Editing a minibinder against Bacillus subtilis MsrA

The starting design is a 78-residue minibinder that lays its third and fourth helices against peptide methionine sulfoxide reductase MsrA from Bacillus subtilis.

Target: MSEKKEIATFAGGCFWCMVKPFDEQPGIEKVVSGYTGGHTENPTYEEVCSETTGHREAVQITFHPDVFPYEKLLELFWQQIDPTDAGGQFADRGSSYRAAIFYHNDKQKELAEASKQRLAESGIFKDPIVTDILKAEPFYEAEGYHQHFYKKNPAHYQRYRTGSGRAGFISEHWGAK

Starting binder: SRRRRLLRRFLRELRRLIRERASREEYFRLMEEVYEASEDMDEFLDFEVEMVREIDSKEAKIALHQYVRRRLEAELRQ

A model of the two together, with the target as the first chain:
Amino acid sequence: MSEKKEIATFAGGCFWCMVKPFDEQPGIEKVVSGYTGGHTENPTYEEVCSETTGHREAVQITFHPDVFPYEKLLELFWQQIDPTDAGGQFADRGSSYRAAIFYHNDKQKELAEASKQRLAESGIFKDPIVTDILKAEPFYEAEGYHQHFYKKNPAHYQRYRTGSGRAGFISEHWGAK
Amino acid sequence: SRRRRLLRRFLRELRRLIRERASREEYFRLMEEVYEASEDMDEFLDFEVEMVREIDSKEAKIALHQYVRRRLEAELRQ
């Protein structure tokens, strides 16, 4: 059995919070914070935050699907976000914090759409599931000081997650995960 | 204790701002007072977490957190 690498790209609001759920697991080679989905090249954090570029904060995951299937990445992704929020994520408001799945091939598109449908049918959320499923576009790595925020200052990361409302939301809908 | 006295003062002001339907700028001025009174980033973040937990206003929670993100980002750049 050959080991293949694939790329997955998810926008789930503040990318400081979107690395740890995926990072350092068997089959996950790396997780990188960055920007994608907009119309400018090589954007800076400030430019993206101005909401003029169309870019979303996102994470890009290099993974080995024979060890860690894309469906499992989707399961983790859905557990991190408010999938009924079209205006941002939690206390992070605006287009750069809107959630999306960026698919890199037809199989990822099919699996993402199926997972969204299953989530809608599950009854976990009362409101419609509005998370975008979009074709992947160029991904631009964020500045080095943004990378792996949860490792650089774990206490700040935990407080940020709590203060934003993300930690409480996840606990309410999925349990203490 | 000093921390408890400060938190009570901040919550009193925060609740007043919520009753008055304050602007984002007014919430930011309060958070600047919280930041300046805090001994370090850890204490500042603890204040924000406690303040957010004690209120129901979505608008206030958003404004408080937007200020927190600005200060954390500035610290990361250093």

Helix 3 of the binder runs along the target helix carrying His156, Arg159 and Gly163. Helix 4 stretches from the target's Ala91 loop to its aromatic residues Trp16, Tyr45 and Tyr145. All structures and outcomes here are computed, not measured in an assay. Each variant edits the best binder so far, the incumbent, and is compared with it.

1. Could Glu73Leu boost affinity? In helix 4, the glutamate lies against the target's Trp16, Tyr45 and Tyr145, hydrogen bonding to the last. Yes, binding is predicted to improve. Leucine gives up that bond but still touches Tyr45 and Tyr145, while binder His65 gains a hydrogen bond to target Asp92. This aromatic patch probably suits a hydrocarbon better than a charge. The variant becomes the incumbent.

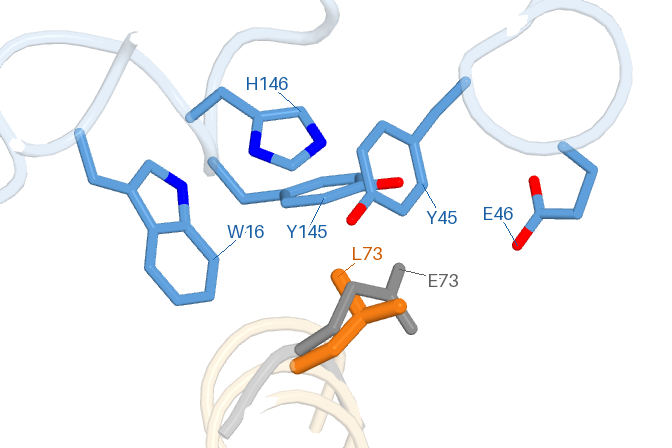
Glu73Leu, with the old side chain gray, the new one orange, and target residues including Trp16, Tyr45 and Tyr145 blue. Dashes in these pictures mark polar contacts in a single prediction; the text counts only contacts that most of the models share.

2. Is Ile62Arg likely to strengthen binding? This helix 4 isoleucine rests on target loop residues Ala91 and Arg93. No, predicted binding is far weaker. Arginine reaches the same residues but puts its positive charge beside Arg93, and binder His65 loses its hydrogen bond to target Asp92. Repulsion is a plausible cause, and the edit is dropped.

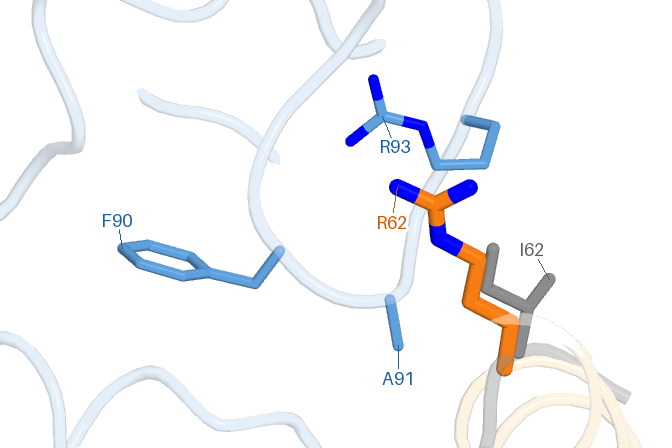
Ile62Arg beside the target's Phe90, Ala91 and Arg93.

3. What happens to binding with His65Tyr? The histidine, on helix 4, touches the target's Ala91, Tyr160 and Ser164 and hydrogen bonds to Asp92 and Tyr160. Binding is expected to get much weaker. No reliable pose emerges, so the new contacts are unknown, though tyrosine may simply be too large here. Histidine stays.

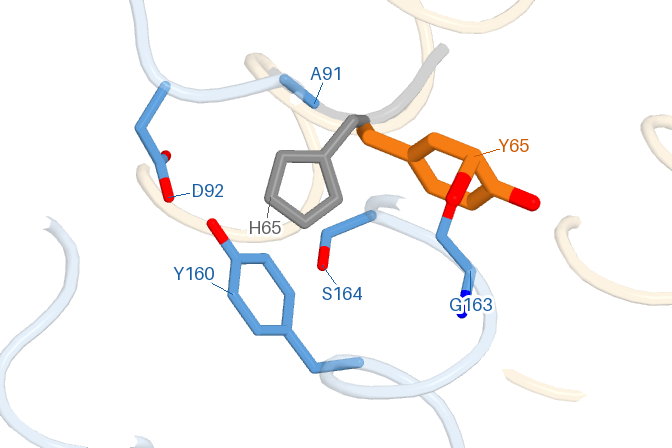
His65Tyr among the target's Ala91, Asp92, Tyr160 and Ser164.

4. Could Asp46Tyr tighten binding? This helix 3 aspartate forms a salt bridge with target Arg159. No, modelled binding stays about level. Tyrosine only grazes Arg159, and binder Asp42 also loses its bridge to that arginine, suggesting that these charge pairs add little overall. The incumbent stands.

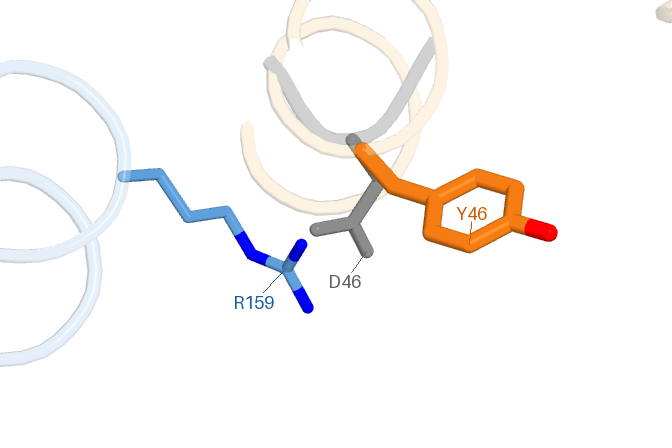
Asp46Tyr next to the target's Arg159.

5. Is Glu75His likely to help? The glutamate, late in helix 4, hydrogen bonds to target His156. No, it is predicted to weaken binding slightly. The new histidine hardly reaches His156, and the missing bond may explain the small cost, although contacts also shift elsewhere. Glutamate is retained.

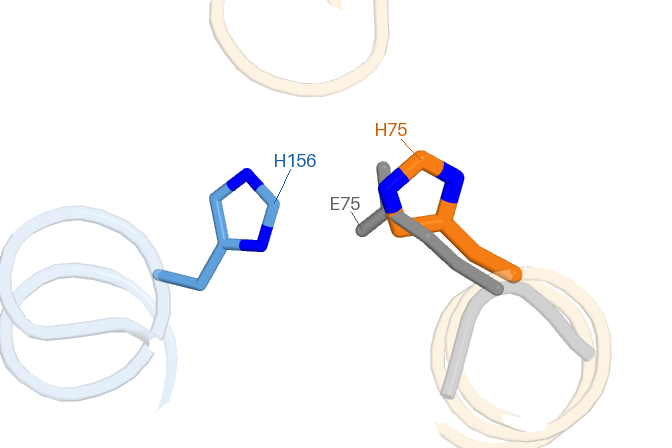
Glu75His next to the target's His156.

6. What if we go with His65Val, replacing the ring that hydrogen bonds to the target's Asp92 and Tyr160? Computed binding gets weaker. Valine still touches the target's Ala91, Tyr160 and Ser164 but makes neither bond. A wholly nonpolar side chain may be a poor neighbour for the polar groups here, and the incumbent is unchanged.

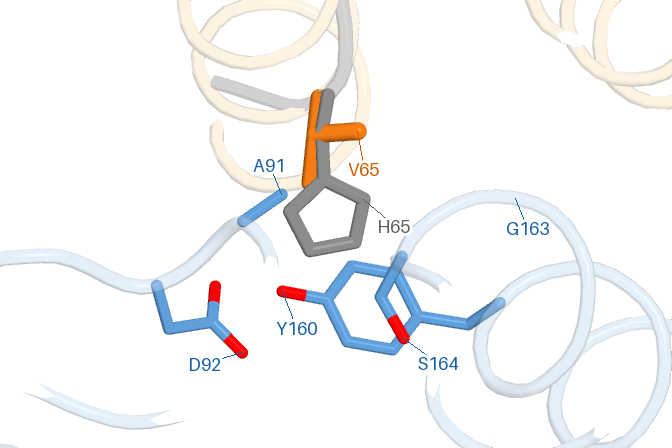
His65Val among the target's Ala91, Asp92, Tyr160 and Ser164.

7. Could His65Asn/Arg69Lys/Arg77Tyr raise affinity? Along helix 4, His65 bonds to target Asp92 and Tyr160; Arg69 meets target Trp16, Tyr97 and Asp92; and Arg77 engages target Glu46 and Tyr145. No, predicted binding is about the same. Asparagine preserves both of histidine's hydrogen bonds, lysine keeps a salt bridge to Asp92, and tyrosine holds Tyr145 while losing the bridge to Glu46. Much of the chemistry survives, which may explain the tie. None is carried forward.

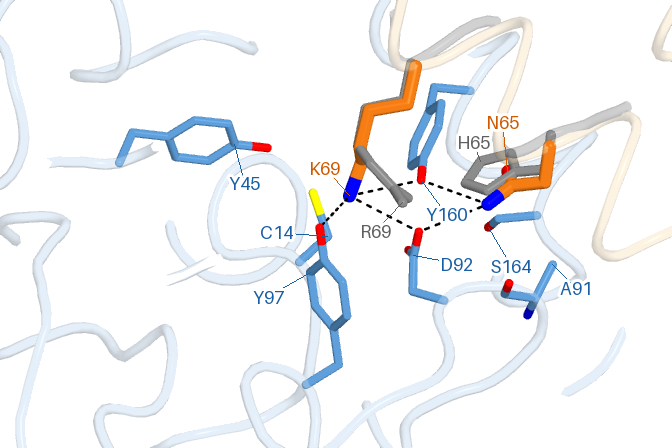
Arg69Lys and His65Asn with the target's Tyr45, Asp92, Tyr97 and Tyr160.

8. Is Asp42Val/Glu48Trp likely to strengthen binding? On helix 3, Asp42 hydrogen bonds to target His156 and pairs with target Arg159, while Glu48 just brushes target Gly163. Yes, stronger binding is predicted. Valine leans on Arg159, and tryptophan spreads across the target's Tyr160, Gly163 and Ser164. Glycine leaves backbone exposed that a broad ring can cover, a plausible benefit, although neither edit is tested alone. Both enter the incumbent.

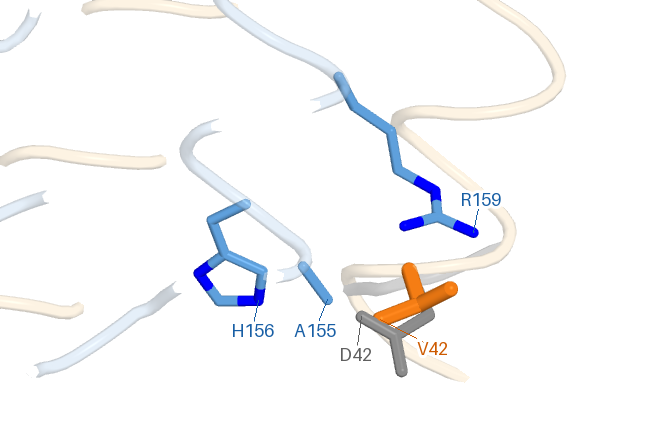
Asp42Val beside the target's Ala155, His156 and Arg159.

9. What does Glu54Arg/Lys58Arg do to binding? Neither original residue, on helices 3 and 4 respectively, has a lasting contact with the target. Very little, according to the prediction. Binder Arg54 stays out of contact, while Arg58 approaches the like charge of target Arg93, apparently tolerable at this edge of the interface. The pair is set aside.

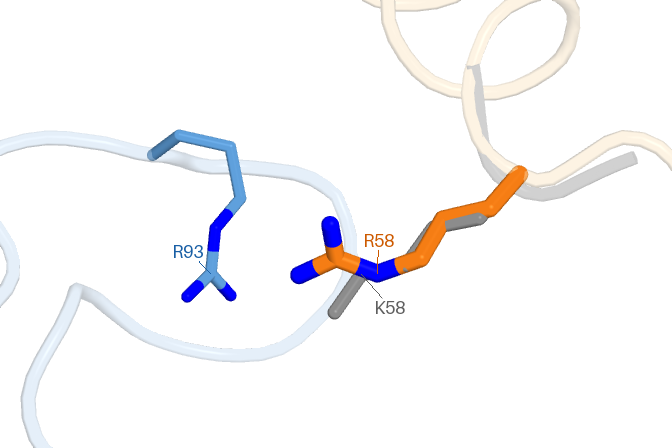
Lys58Arg near the target's Arg93.

10. Could Glu50Gly/His65Thr/Leu73Val boost binding? Glu50 on helix 3 has no stable target contact, His65 hydrogen bonds to target Asp92 and Tyr160, and Leu73 now rests on target Trp16 and Tyr45. Yes, predicted binding improves slightly. Glycine stays out of contact, threonine touches target Ala91 and Tyr160 without those bonds, and valine keeps leucine's partners. Binder Val68 also reaches Tyr160. These contacts do not clearly explain the gain or single out an edit. All three join the incumbent.

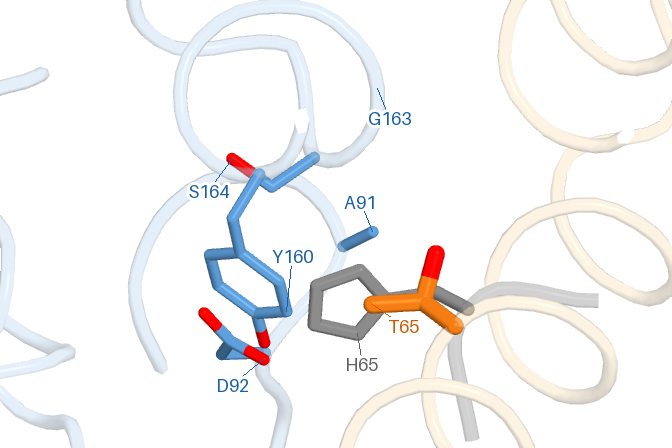
His65Thr among the target's Ala91, Asp92 and Tyr160.

11. Is Ile62Glu/Thr65Gln likely to give a firmer hold? Ile62 contacts target Arg93, and Thr65 sits against target Ala91 and Tyr160. No, the expected effect is neutral. Glutamate touches Ala91 and Arg93 without forming a salt bridge, and glutamine restores hydrogen bonds to target Asp92 and Tyr160. Those bonds may only repay the cost of stripping water from polar groups. The incumbent remains.

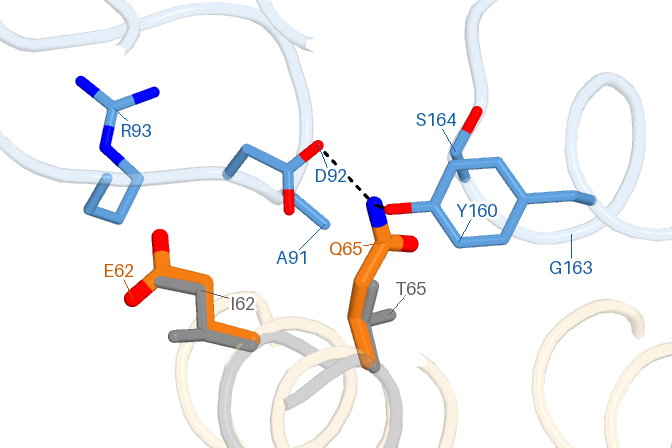
Thr65Gln and Ile62Glu with the target's Ala91, Asp92, Arg93 and Tyr160.

12. What happens with Ile62Lys/Arg69Phe? Ile62 lies on target Arg93, while Arg69 now touches target Trp16, hydrogen bonds to target Tyr45 and Tyr97, and forms a salt bridge with target Glu57. Modelled binding weakens. Lysine stays against Arg93, and phenylalanine meets the target's Cys14, Trp16, Tyr45 and Tyr160 but makes none of the polar links. Their loss, the added positive charge near Arg93, or both could be responsible. Neither edit is kept.

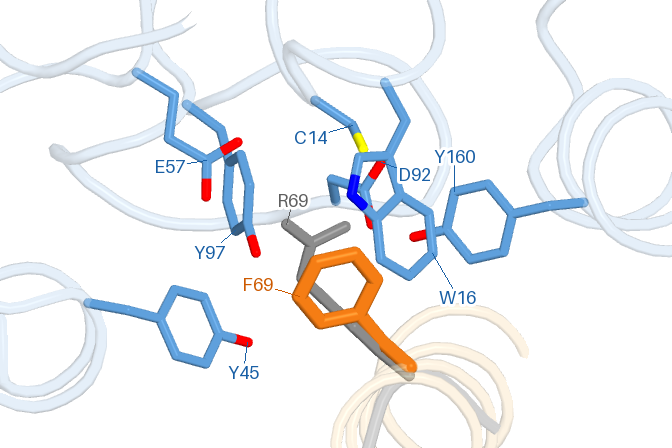
Arg69Phe among the target's Trp16, Tyr45, Glu57 and Tyr97.

13. Could Glu39Arg/Val42Asp/Thr65Asn increase affinity? Glu39 sits in a binder loop with no persistent target contact, Val42 touches target Arg159, and Thr65 touches target Ala91 and Tyr160. No, computed binding holds roughly steady. Arg39 finds no partner, aspartate recovers its links to target His156 and Arg159, and asparagine bonds to target Asp92 and Tyr160. Extra polar contacts again seem to bring no net benefit, so the incumbent stays.

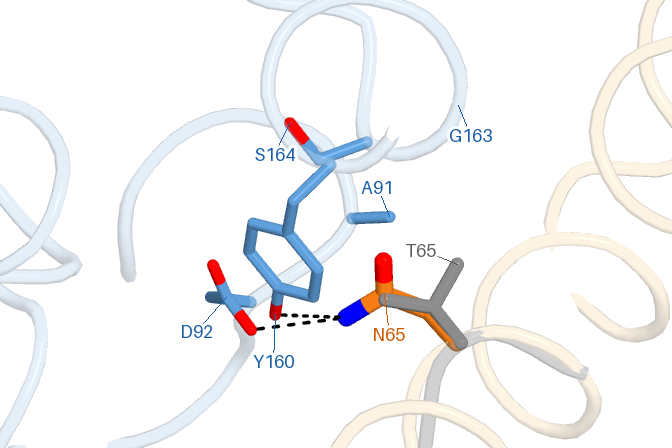
Thr65Asn among the target's Ala91, Asp92, Tyr160 and Ser164.

14. Is Met41Asp/Trp48Met likely to strengthen binding? On helix 3, Met41 rests on target His156, and Trp48 covers target Tyr160, Gly163 and Ser164. No, predicted binding falls sharply. Neither replacement keeps a steady contact, the binder shifts, and its Leu45 and Val49 lose their hold on target Arg159. New polar links from binder Glu43 and Asp46 do not compensate. Hydrophobic packing probably seats this helix, though the two edits' shares cannot be separated. Both are discarded.

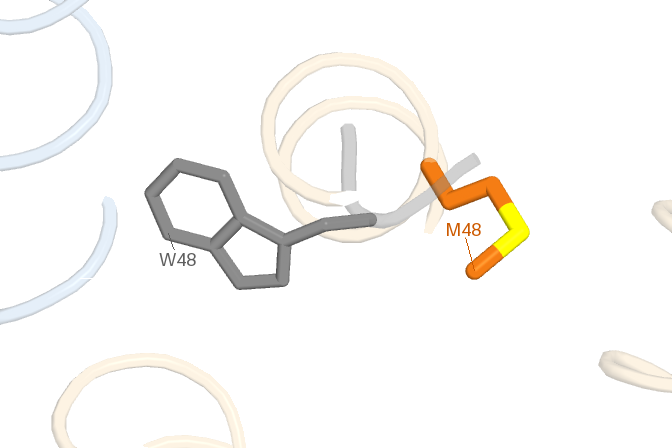
Trp48Met, with the old binder laid onto the new pose.

The best design is variant 10, which carries Asp42Val/Glu48Trp/Glu50Gly/His65Thr/Glu73Val relative to the start and is predicted to bind far better.

Final binder: SRRRRLLRRFLRELRRLIRERASREEYFRLMEEVYEASEDMVEFLDFWVGMVREIDSKEAKIALTQYVRRRLVAELRQ

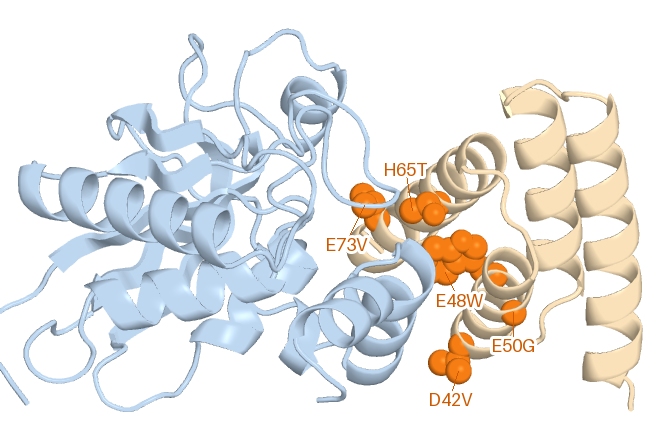
The final complex, with the target pale blue, the binder pale orange, and side chains that differ from the start as orange spheres.

On binder helix 3, the predictions favor a hydrophobic face: Met41, Val42, Leu45 and Val49 along the target's His156 and Arg159, and the broad ring of Trp48 over the target's Tyr160, Gly163 and Ser164. The evidence for positions 41, 42 and 48 comes from combined edits. Salt bridges to target Arg159 appear dispensable.

On helix 4, they favor leucine or valine at 73, joining binder Leu72 and Leu76 on the aromatic patch around target Trp16. Position 69 seems to want a positive hydrogen bond donor, either arginine or, in one combination, lysine. Position 65 accepts small or medium polar residues (histidine and, alongside other edits, threonine, asparagine or glutamine), and its hydrogen bonds are optional. Binder Glu75 seems modestly useful against target His156.

The predictions disfavor tyrosine or valine at binder position 65, a positive charge at 62 beside target Arg93, and giving up the packing at 41 and 48 together.